# Shaping a nanobody against a GIY-YIG nuclease

Our starting design is a nanobody (VHH) of 119 residues that cannot be placed on its target with any confidence. That target is a GIY-YIG nuclease family protein from the Bacteroidota/Chlorobiota group. Every structure and binding outcome here is computed, not measured.

Target sequence: MDVQYYTYILKSTKDGKYYYGHSKDLTKRLKEHNAGKVRSTKGRRPFVILYSETFTSKSEAYKREIYFKSIEGYNYLRENRII

Starting nanobody: DVQLVESGGGLVQAGGSLRLSCAASGFTVRKYFMYWGRQAPGKGREWVSGIIPDDDETYYADSVKGRFTISRDNAKNTLYLQMNNLKPEDTALYYCARLGNTRRGGLYWGQGTQVTVSS

Here is the predicted structure of the unmutated complex.
Amino acid sequence: MDVQYYTYILKSTKDGKYYYGHSKDLTKRLKEHNAGKVRSTKGRRPFVILYSETFTSKSEAYKREIYFKSIEGYNYLRENRII
Amino acid sequence: DVQLVESGGGLVQAGGSLRLSCAASGFTVRKYFMYWGRQAPGKGREWVSGIIPDDDETYYADSVKGRFTISRDNAKNTLYLQMNNLKPEDTALYYCARLGNTRRGGLYWGQGTQVTVSS
């Protein structure tokens, strides 16, 4: 019974731009964003999940989120047609 | 091996209806985030509708809300898109997609099924 952490990519249906995060529960986190419980995304709702990756540690999920926010991560996401 | 096979497209007059199917193999549709997207000639991909794992909660792009309904049949391992009151601007190649397995990455999609709405 493994604890899982997710790095995820959301797309705003309002502005077409992306949001990157990590969480222990993707479904709950998506619902929080779309319910307006997250200040930074409240005005950009609703969101949909385009992509996620699972890790067994929070630090790995956080490092992956930081990677996705970098120029190298952007290139990876584009090359793999995720965004 | 993961496969997604879309069907149900065709030519339909404006105001008509179509039901698209996405037969999945190699995984259980209930356990993954899945969505329908579309791509019209000369345009980028547009996200259309999605459904979340284990839950019946559904999401829609504003352009299709009230006209399209996503659903799944877990016994048949199949995702559906019921499209009503079709408009010429709905003309596109429609595809279903599954979010990738997180450790291995990836986004899986099928080859798509063409929907053409004549005025």
């Amino acid at each position: 019974m493994d604890v899982q952490y997710y790095t995820y990519i959301l797309k705003s249906t309002k502005d077409g731009k992306y949001y990157y995060g990590h969480s222990k529960d993707l479904t709950k986190r998506l619902k929080e964003h779309n319910a307006g419980k997250v200040r930074s995304t409240k005005g950009r709702r609703p969101f949909v999940i385009l992509y996620s990756e699972t890790f067994t540690s929070k630090s790995e999920a956080y490092k992956r989120e930081i990677y996705f926010k970098s120029i190298e991560g952007y290139n990876y996401l584009r090359e793999n047609r995720i965004i | 091996d993961v496969q997604l096979v879309e069907s149900g497209g065709g030519l339909v007059q404006a105001g008509g209806s179509l039901r698209l199917s996405c037969a999945a193999s190699g995984f259980t549709v209930r356990k993954y985030f899945m969505y329908w997207g579309r791509q019209a000639p000369g345009k980028g991909r547009e996200w259309v509708s999605g459904i979340i794992p284990d839950d019946d909660e559904t999401y829609y792009a504003d352009s299709v809300k009230g006209r399209f309904t996503i659903s799944r049949d877990n016994a048949k391992n199949t995702l559906y898109l019921q499209m009503n009151n079709l408009k010429p601007e709905d003309t596109a190649l429609y595809y279903c997609a599954r979010l990738g397995n997180t450790r291995r990455g990836g986004l899986y999609w099928g080859q798509g099924t063409q929907v053409t709405v004549s005025s």

Numbering runs sequentially along each chain and follows no antibody scheme. Every mutation is in the binder, whose recognition loops are CDR1, CDR2 and CDR3. Each round starts from the best design so far, the parent.

## Round 1

Problem: Do Pro53Trp in CDR2 and Arg103Thr in CDR3 give the target a stronger predicted partner than the parent?

Solution: No, a weaker one. A rigid proline becomes a bulky aromatic and a positive charge goes, but neither design has a reliable pose to explain the result. We keep the parent.

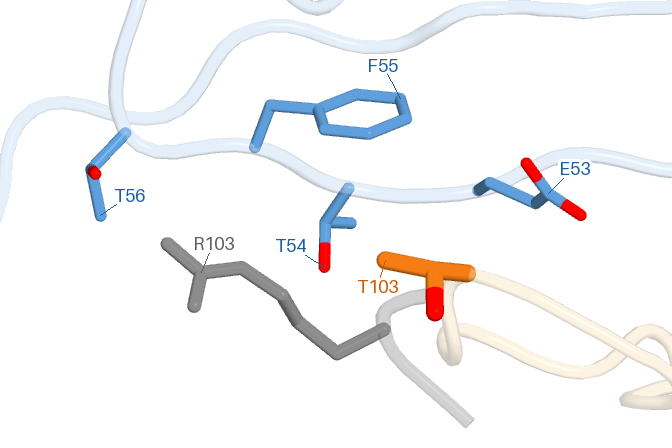
Arg103Thr near target Glu53, Thr54 and Phe55, with the old side chain gray, the new one orange and target residues blue. Dashes in these pictures mark polar contacts in a single prediction; the discussion ignores those that don't recur across predictions.

## Round 2

Problem: Is Tyr35Asp in CDR1, with Leu107Tyr in CDR3, an upgrade for predicted binding?

Solution: No, it's a downgrade, and the parent stays. Trading a ring for an acid and a leucine for a ring leaves the binder's placement uncertain.

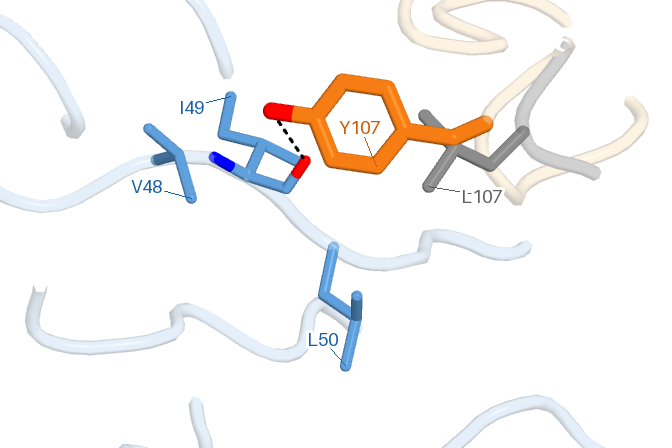
Leu107Tyr near target Val48, Ile49 and Leu50, with the designs superimposed.

## Round 3

Problem: Tighter or looser predicted binding after Phe33Leu in CDR1 and Thr102Asn in CDR3?

Solution: Looser, so both are dropped. One shrinks a hydrophobic side chain and the other swaps a hydroxyl for an amide, with no dependable contacts to show which matters.

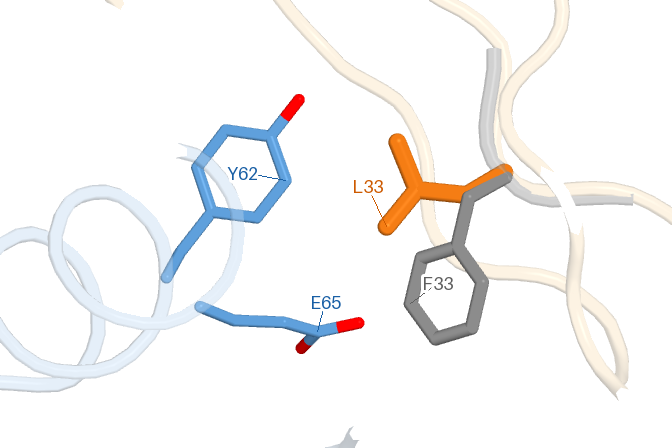
Phe33Leu near target Tyr62 and Glu65, with the designs superimposed.

## Round 4

Problem: Does Pro53Gln alone make a stronger partner in the model?

Solution: No, a weaker one. Both designs lacking this proline fare worse, so it may help shape CDR2, though no trustworthy pose supports that inference. Proline stays.

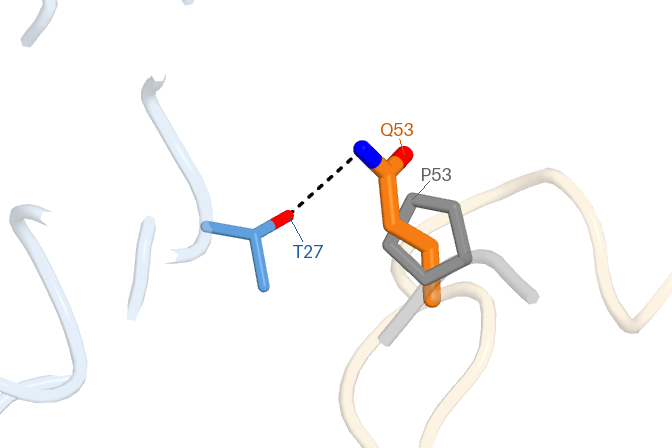
Pro53Gln near target Thr27.

## Round 5

Problem: Is Phe33Tyr in CDR1, with Asp55Ser in CDR2, a predicted upgrade?

Solution: No, it's a downgrade, and we discard it. The ring gains a hydroxyl and CDR2 loses a negative charge, but the binder still has no clear seat.

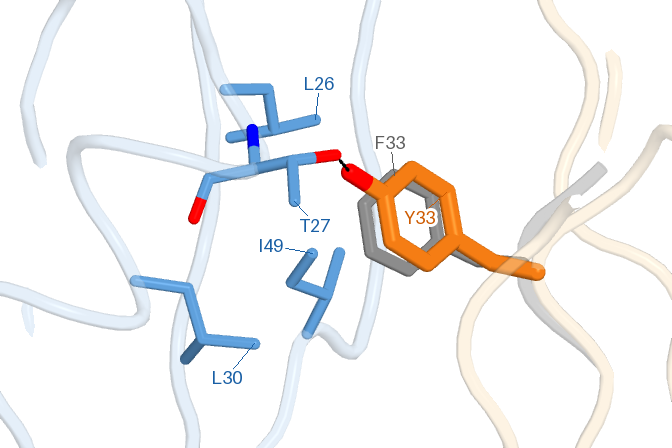
Phe33Tyr among target Leu26, Thr27, Leu30 and Ile49.

## Round 6

Problem: Should we expect tighter or looser binding after Ile52Trp in CDR2 and Gly106Trp in CDR3?

Solution: Looser, so the parent stands. Two large rings might crowd their loops, but the pose is too uncertain to say.

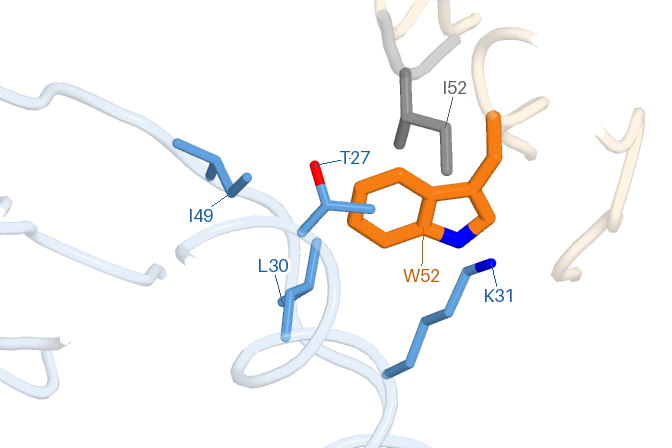
Ile52Trp near target Thr27, Leu30 and Lys31.

## Round 7

Problem: Do Ile52Glu in CDR2 and Thr102Val in CDR3 make a stronger predicted partner?

Solution: No, a weaker one, and neither is kept. A hydrophobic position becomes charged and a polar one hydrophobic, again without a reliable interface to interpret.

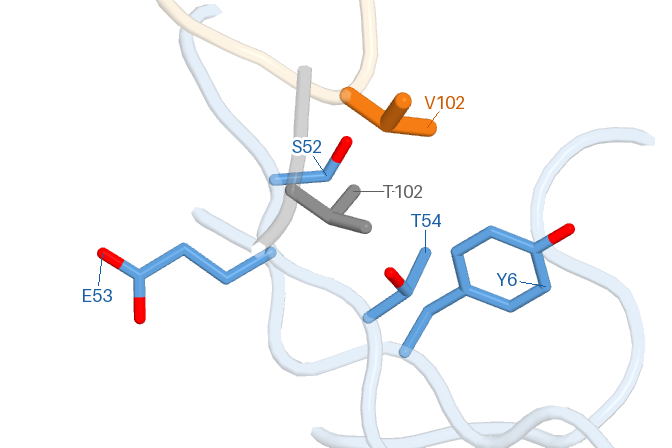
Thr102Val near target Tyr6, Ser52, Glu53 and Thr54.

## Round 8

Problem: Is Tyr59Leu in CDR2, with Thr102Asp in CDR3, an upgrade for computed binding?

Solution: No, it's a downgrade. Removing a ring and adding an acid does not settle the pose, and the starting design remains our parent.

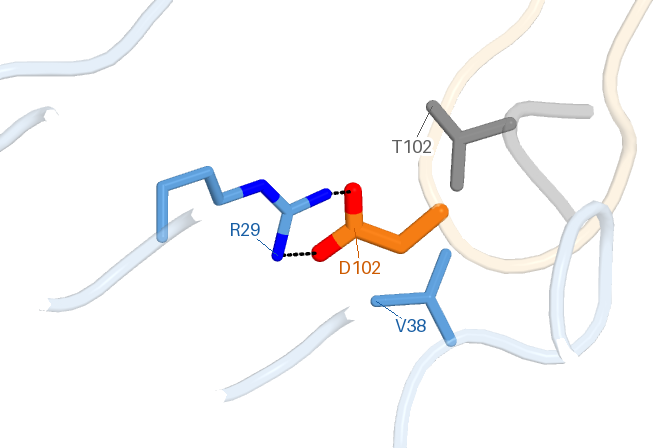
Thr102Asp near target Arg29 and Val38, with the designs superimposed.

## Round 9

Problem: Tighter or looser predicted binding after Tyr59Phe in CDR2 and Thr102Ala in CDR3?

Solution: Tighter, and this becomes the parent. We now have a pose to read: binder Phe59 rests against target Pro46 and Val48, where a loop runs into a strand, while binder Ala102 just grazes target Thr54.

Both mutations remove a hydroxyl. A plain aromatic ring plausibly suits the nonpolar proline and valine, but the two changes arrive together, so we cannot credit either alone.

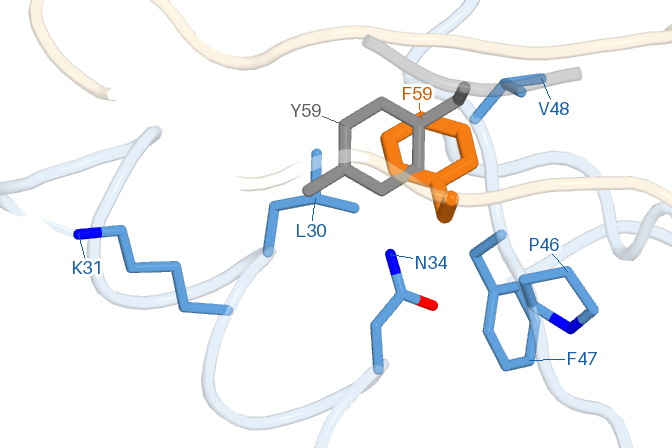
Tyr59Phe near target Pro46, Phe47 and Val48.

## Round 10

Problem: Do Ile52Val and Glu57Thr, both in CDR2, give the target a stronger predicted partner?

Solution: Yes, a far stronger one, and we carry both forward. Binder Val52 lies against Thr27 and Lys31 of a target helix, as isoleucine does in the parent. Binder Thr57 takes over the glutamate's packing against that same lysine.

The partners are unchanged, so the contacts do not explain so large a gain. Perhaps shorter side chains let CDR2 fit the helix more comfortably. Notice that the parent's glutamate shows no salt bridge to the lysine: neighbouring opposite charges need not pair.

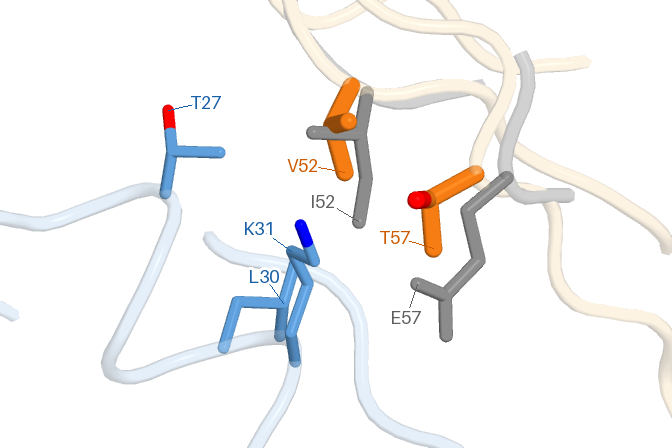
Ile52Val and Glu57Thr beside target Thr27, Leu30 and Lys31.

## Round 11

Problem: Is Leu99Thr in CDR3 an upgrade for predicted binding?

Solution: No, it's a large downgrade, and leucine stays. Binder Leu99 covers Ile49, Leu50 and Tyr51 on a target strand, whereas the shorter, more polar threonine reaches only Ile49.

The pose also shifts. Binder Trp47 gains contact with target Thr13, binder Thr57 hydrogen-bonds to target Lys31, and binder Gly100 pairs its backbone with that of target Leu50. Meanwhile binder Val52 loses target Lys31, and binder Phe59 loses target Pro46 and Phe47. The new hydrogen bonds apparently fail to repay the disturbed packing.

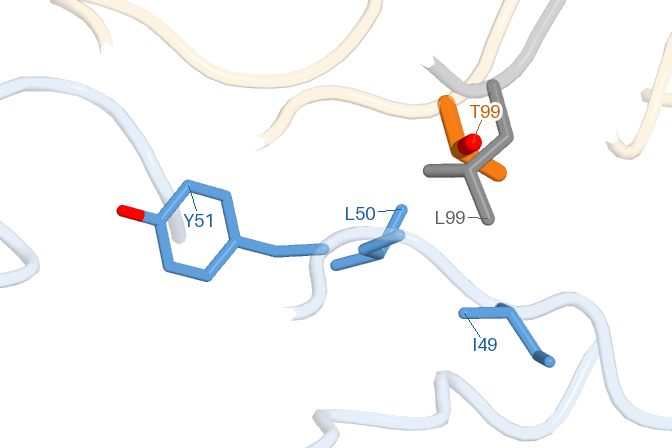
Leu99Thr beside target Ile49, Leu50 and Tyr51.

## Round 12

Problem: Tighter or looser modelled binding after Tyr35Val in CDR1 and Arg104Gln in CDR3?

Solution: Far looser, and the variant can no longer be placed reliably, so we keep the parent. There, binder Tyr35 leans on target Val48 and hydrogen-bonds to the backbone of target Ile49. Binder Arg104 lies along target Tyr51 and Glu53 and forms a salt bridge with the latter, despite the nearby positive charge of target Arg64.

Valine has no hydroxyl for that hydrogen bond, and glutamine no charge for that bridge. Either loss, or both, could be responsible.

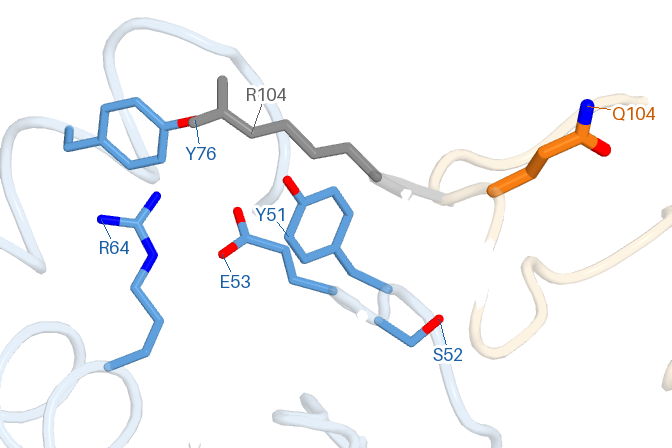
Arg104Gln near target Tyr51, Glu53, Arg64 and Tyr76, with the designs superimposed.

## Round 13

Problem: Do Val52Ser in CDR2 and Arg103Ala in CDR3 make a stronger predicted partner?

Solution: No, a far weaker one, and both are dropped. Binder Ser52 holds no lasting contact where valine meets target Thr27 and Lys31. Binder Ala103 keeps the arginine's backbone hydrogen bond with target Thr54. Suspicion therefore falls on the small, polar serine, although this pair does not isolate it.

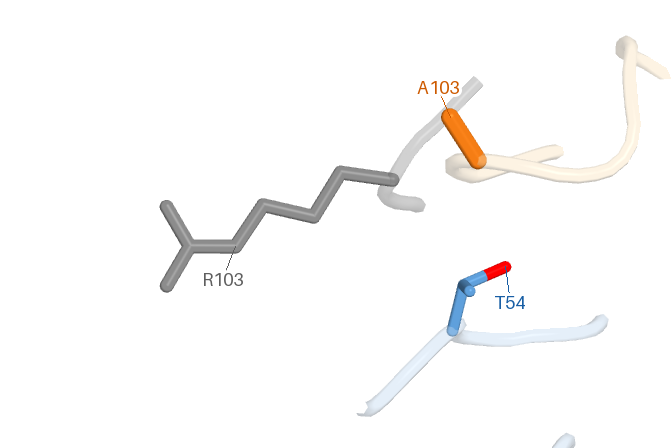
Arg103Ala beside target Thr54.

## Round 14

Problem: Is Ala102Gly in CDR3 a predicted upgrade over the parent?

Solution: Yes, it's an upgrade, and we adopt it. Alanine and glycine both only brush target Thr54, so the contacts offer no explanation. Glycine allows backbone angles that other residues disfavor, which may help the neighbouring stretch of CDR3 lie along the target strand.

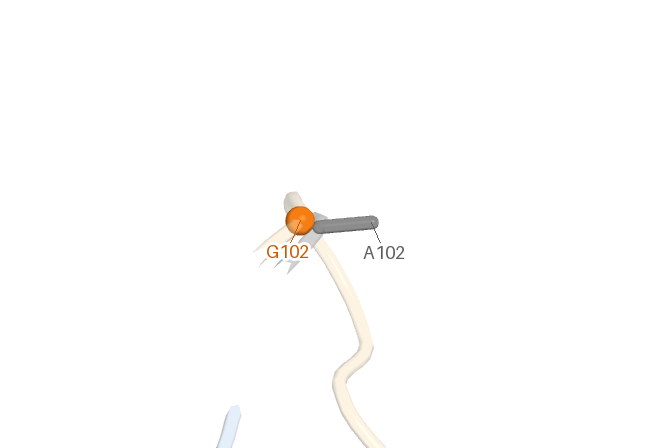
Ala102Gly, with no target residue close enough to draw.

## Round 15

Problem: Tighter or looser predicted binding after Asp56Gly in CDR2 and Gly105Ala in CDR3?

Solution: Tighter, giving us a new parent. Binder position 56 has no persistent target contact before or after, and binder Ala105 retains the glycine's backbone hydrogen bond with target Ser52.

With those contacts unchanged, we can only guess at loop shape. Glycine might ease a CDR2 turn, or alanine might steady CDR3 in its paired conformation.

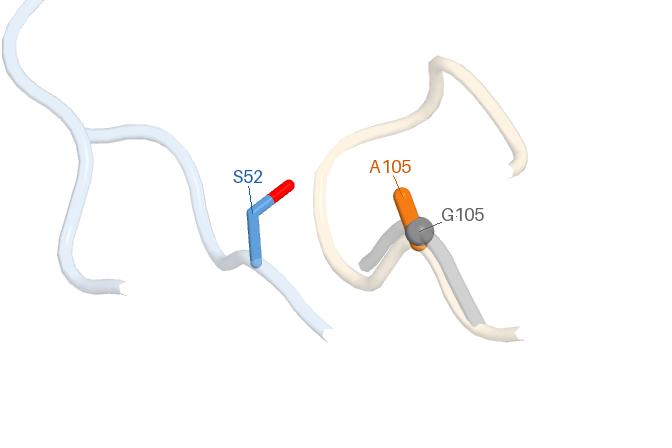
Gly105Ala beside target Ser52.

## Round 16

Problem: Does Arg103Leu in CDR3 give the target a stronger predicted partner?

Solution: No, a roughly equivalent one, so the parent stays. Leucine keeps the backbone hydrogen bond with target Thr54, as alanine does in round 13. That bond uses no side-chain atoms, which probably explains why losing the charge matters so little.

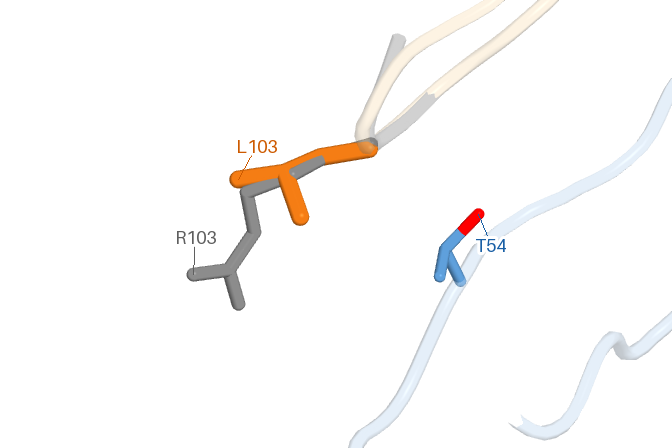
Arg103Leu beside target Thr54.

## What this target wants from a binder

The best design comes from round 15 and carries Ile52Val, Asp56Gly, Glu57Thr, Tyr59Phe, Thr102Gly and Gly105Ala. It is predicted to bind far better than the start, with a confidently modelled interface.

Final nanobody: DVQLVESGGGLVQAGGSLRLSCAASGFTVRKYFMYWGRQAPGKGREWVSGIVPDDGTTFYADSVKGRFTISRDNAKNTLYLQMNNLKPEDTALYYCARLGNGRRAGLYWGQGTQVTVSS

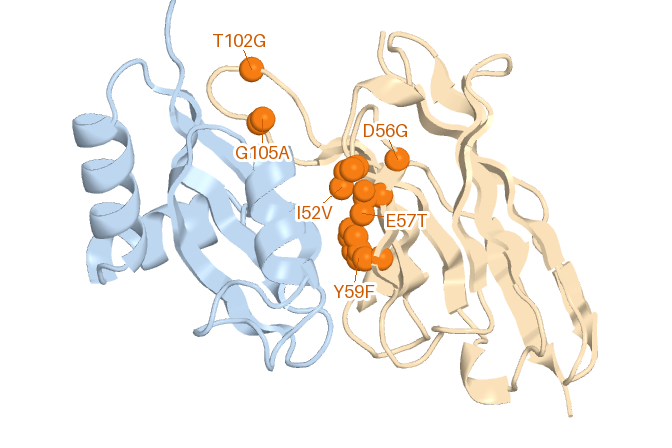
The final complex, with the target pale blue, the binder pale orange and side chains that differ from the start as orange spheres.

The predictions favor hydrophobic cover over target residues 46 to 50. Binder Phe59 meets target Pro46, Phe47 and Val48, while the binder's framework Trp47 meets target Val48 and Leu50. Binder Leu99 and Leu107 touch target Ile49 and Leu50, respectively. Binder Tyr35 supplies both a ring for packing and a hydrogen bond to the backbone of target Ile49.

Against the target helix, they favor compact Val52 and Thr57 on the binder. Alongside these, binder Phe33 nestles among target Leu26, Thr27, Leu30 and Ile49, and binder Asp55 forms a salt bridge with target Lys31.

In CDR3, they favor glycine at 102 and backbone pairing from binder 103 and 105 to target Thr54 and Ser52. Position 103 accepts arginine or leucine. Binder Arg104 provides a long, positive side chain that lies on target Tyr51, pairs with target Glu53 and hydrogen-bonds to target Tyr76.

The predictions argue against threonine at binder 99 and, though the pose there is uncertain, glutamine at binder 53. From paired mutations only, they also discourage bulky, charged or small polar residues at binder 52, and giving up binder Tyr35 and Arg104 together.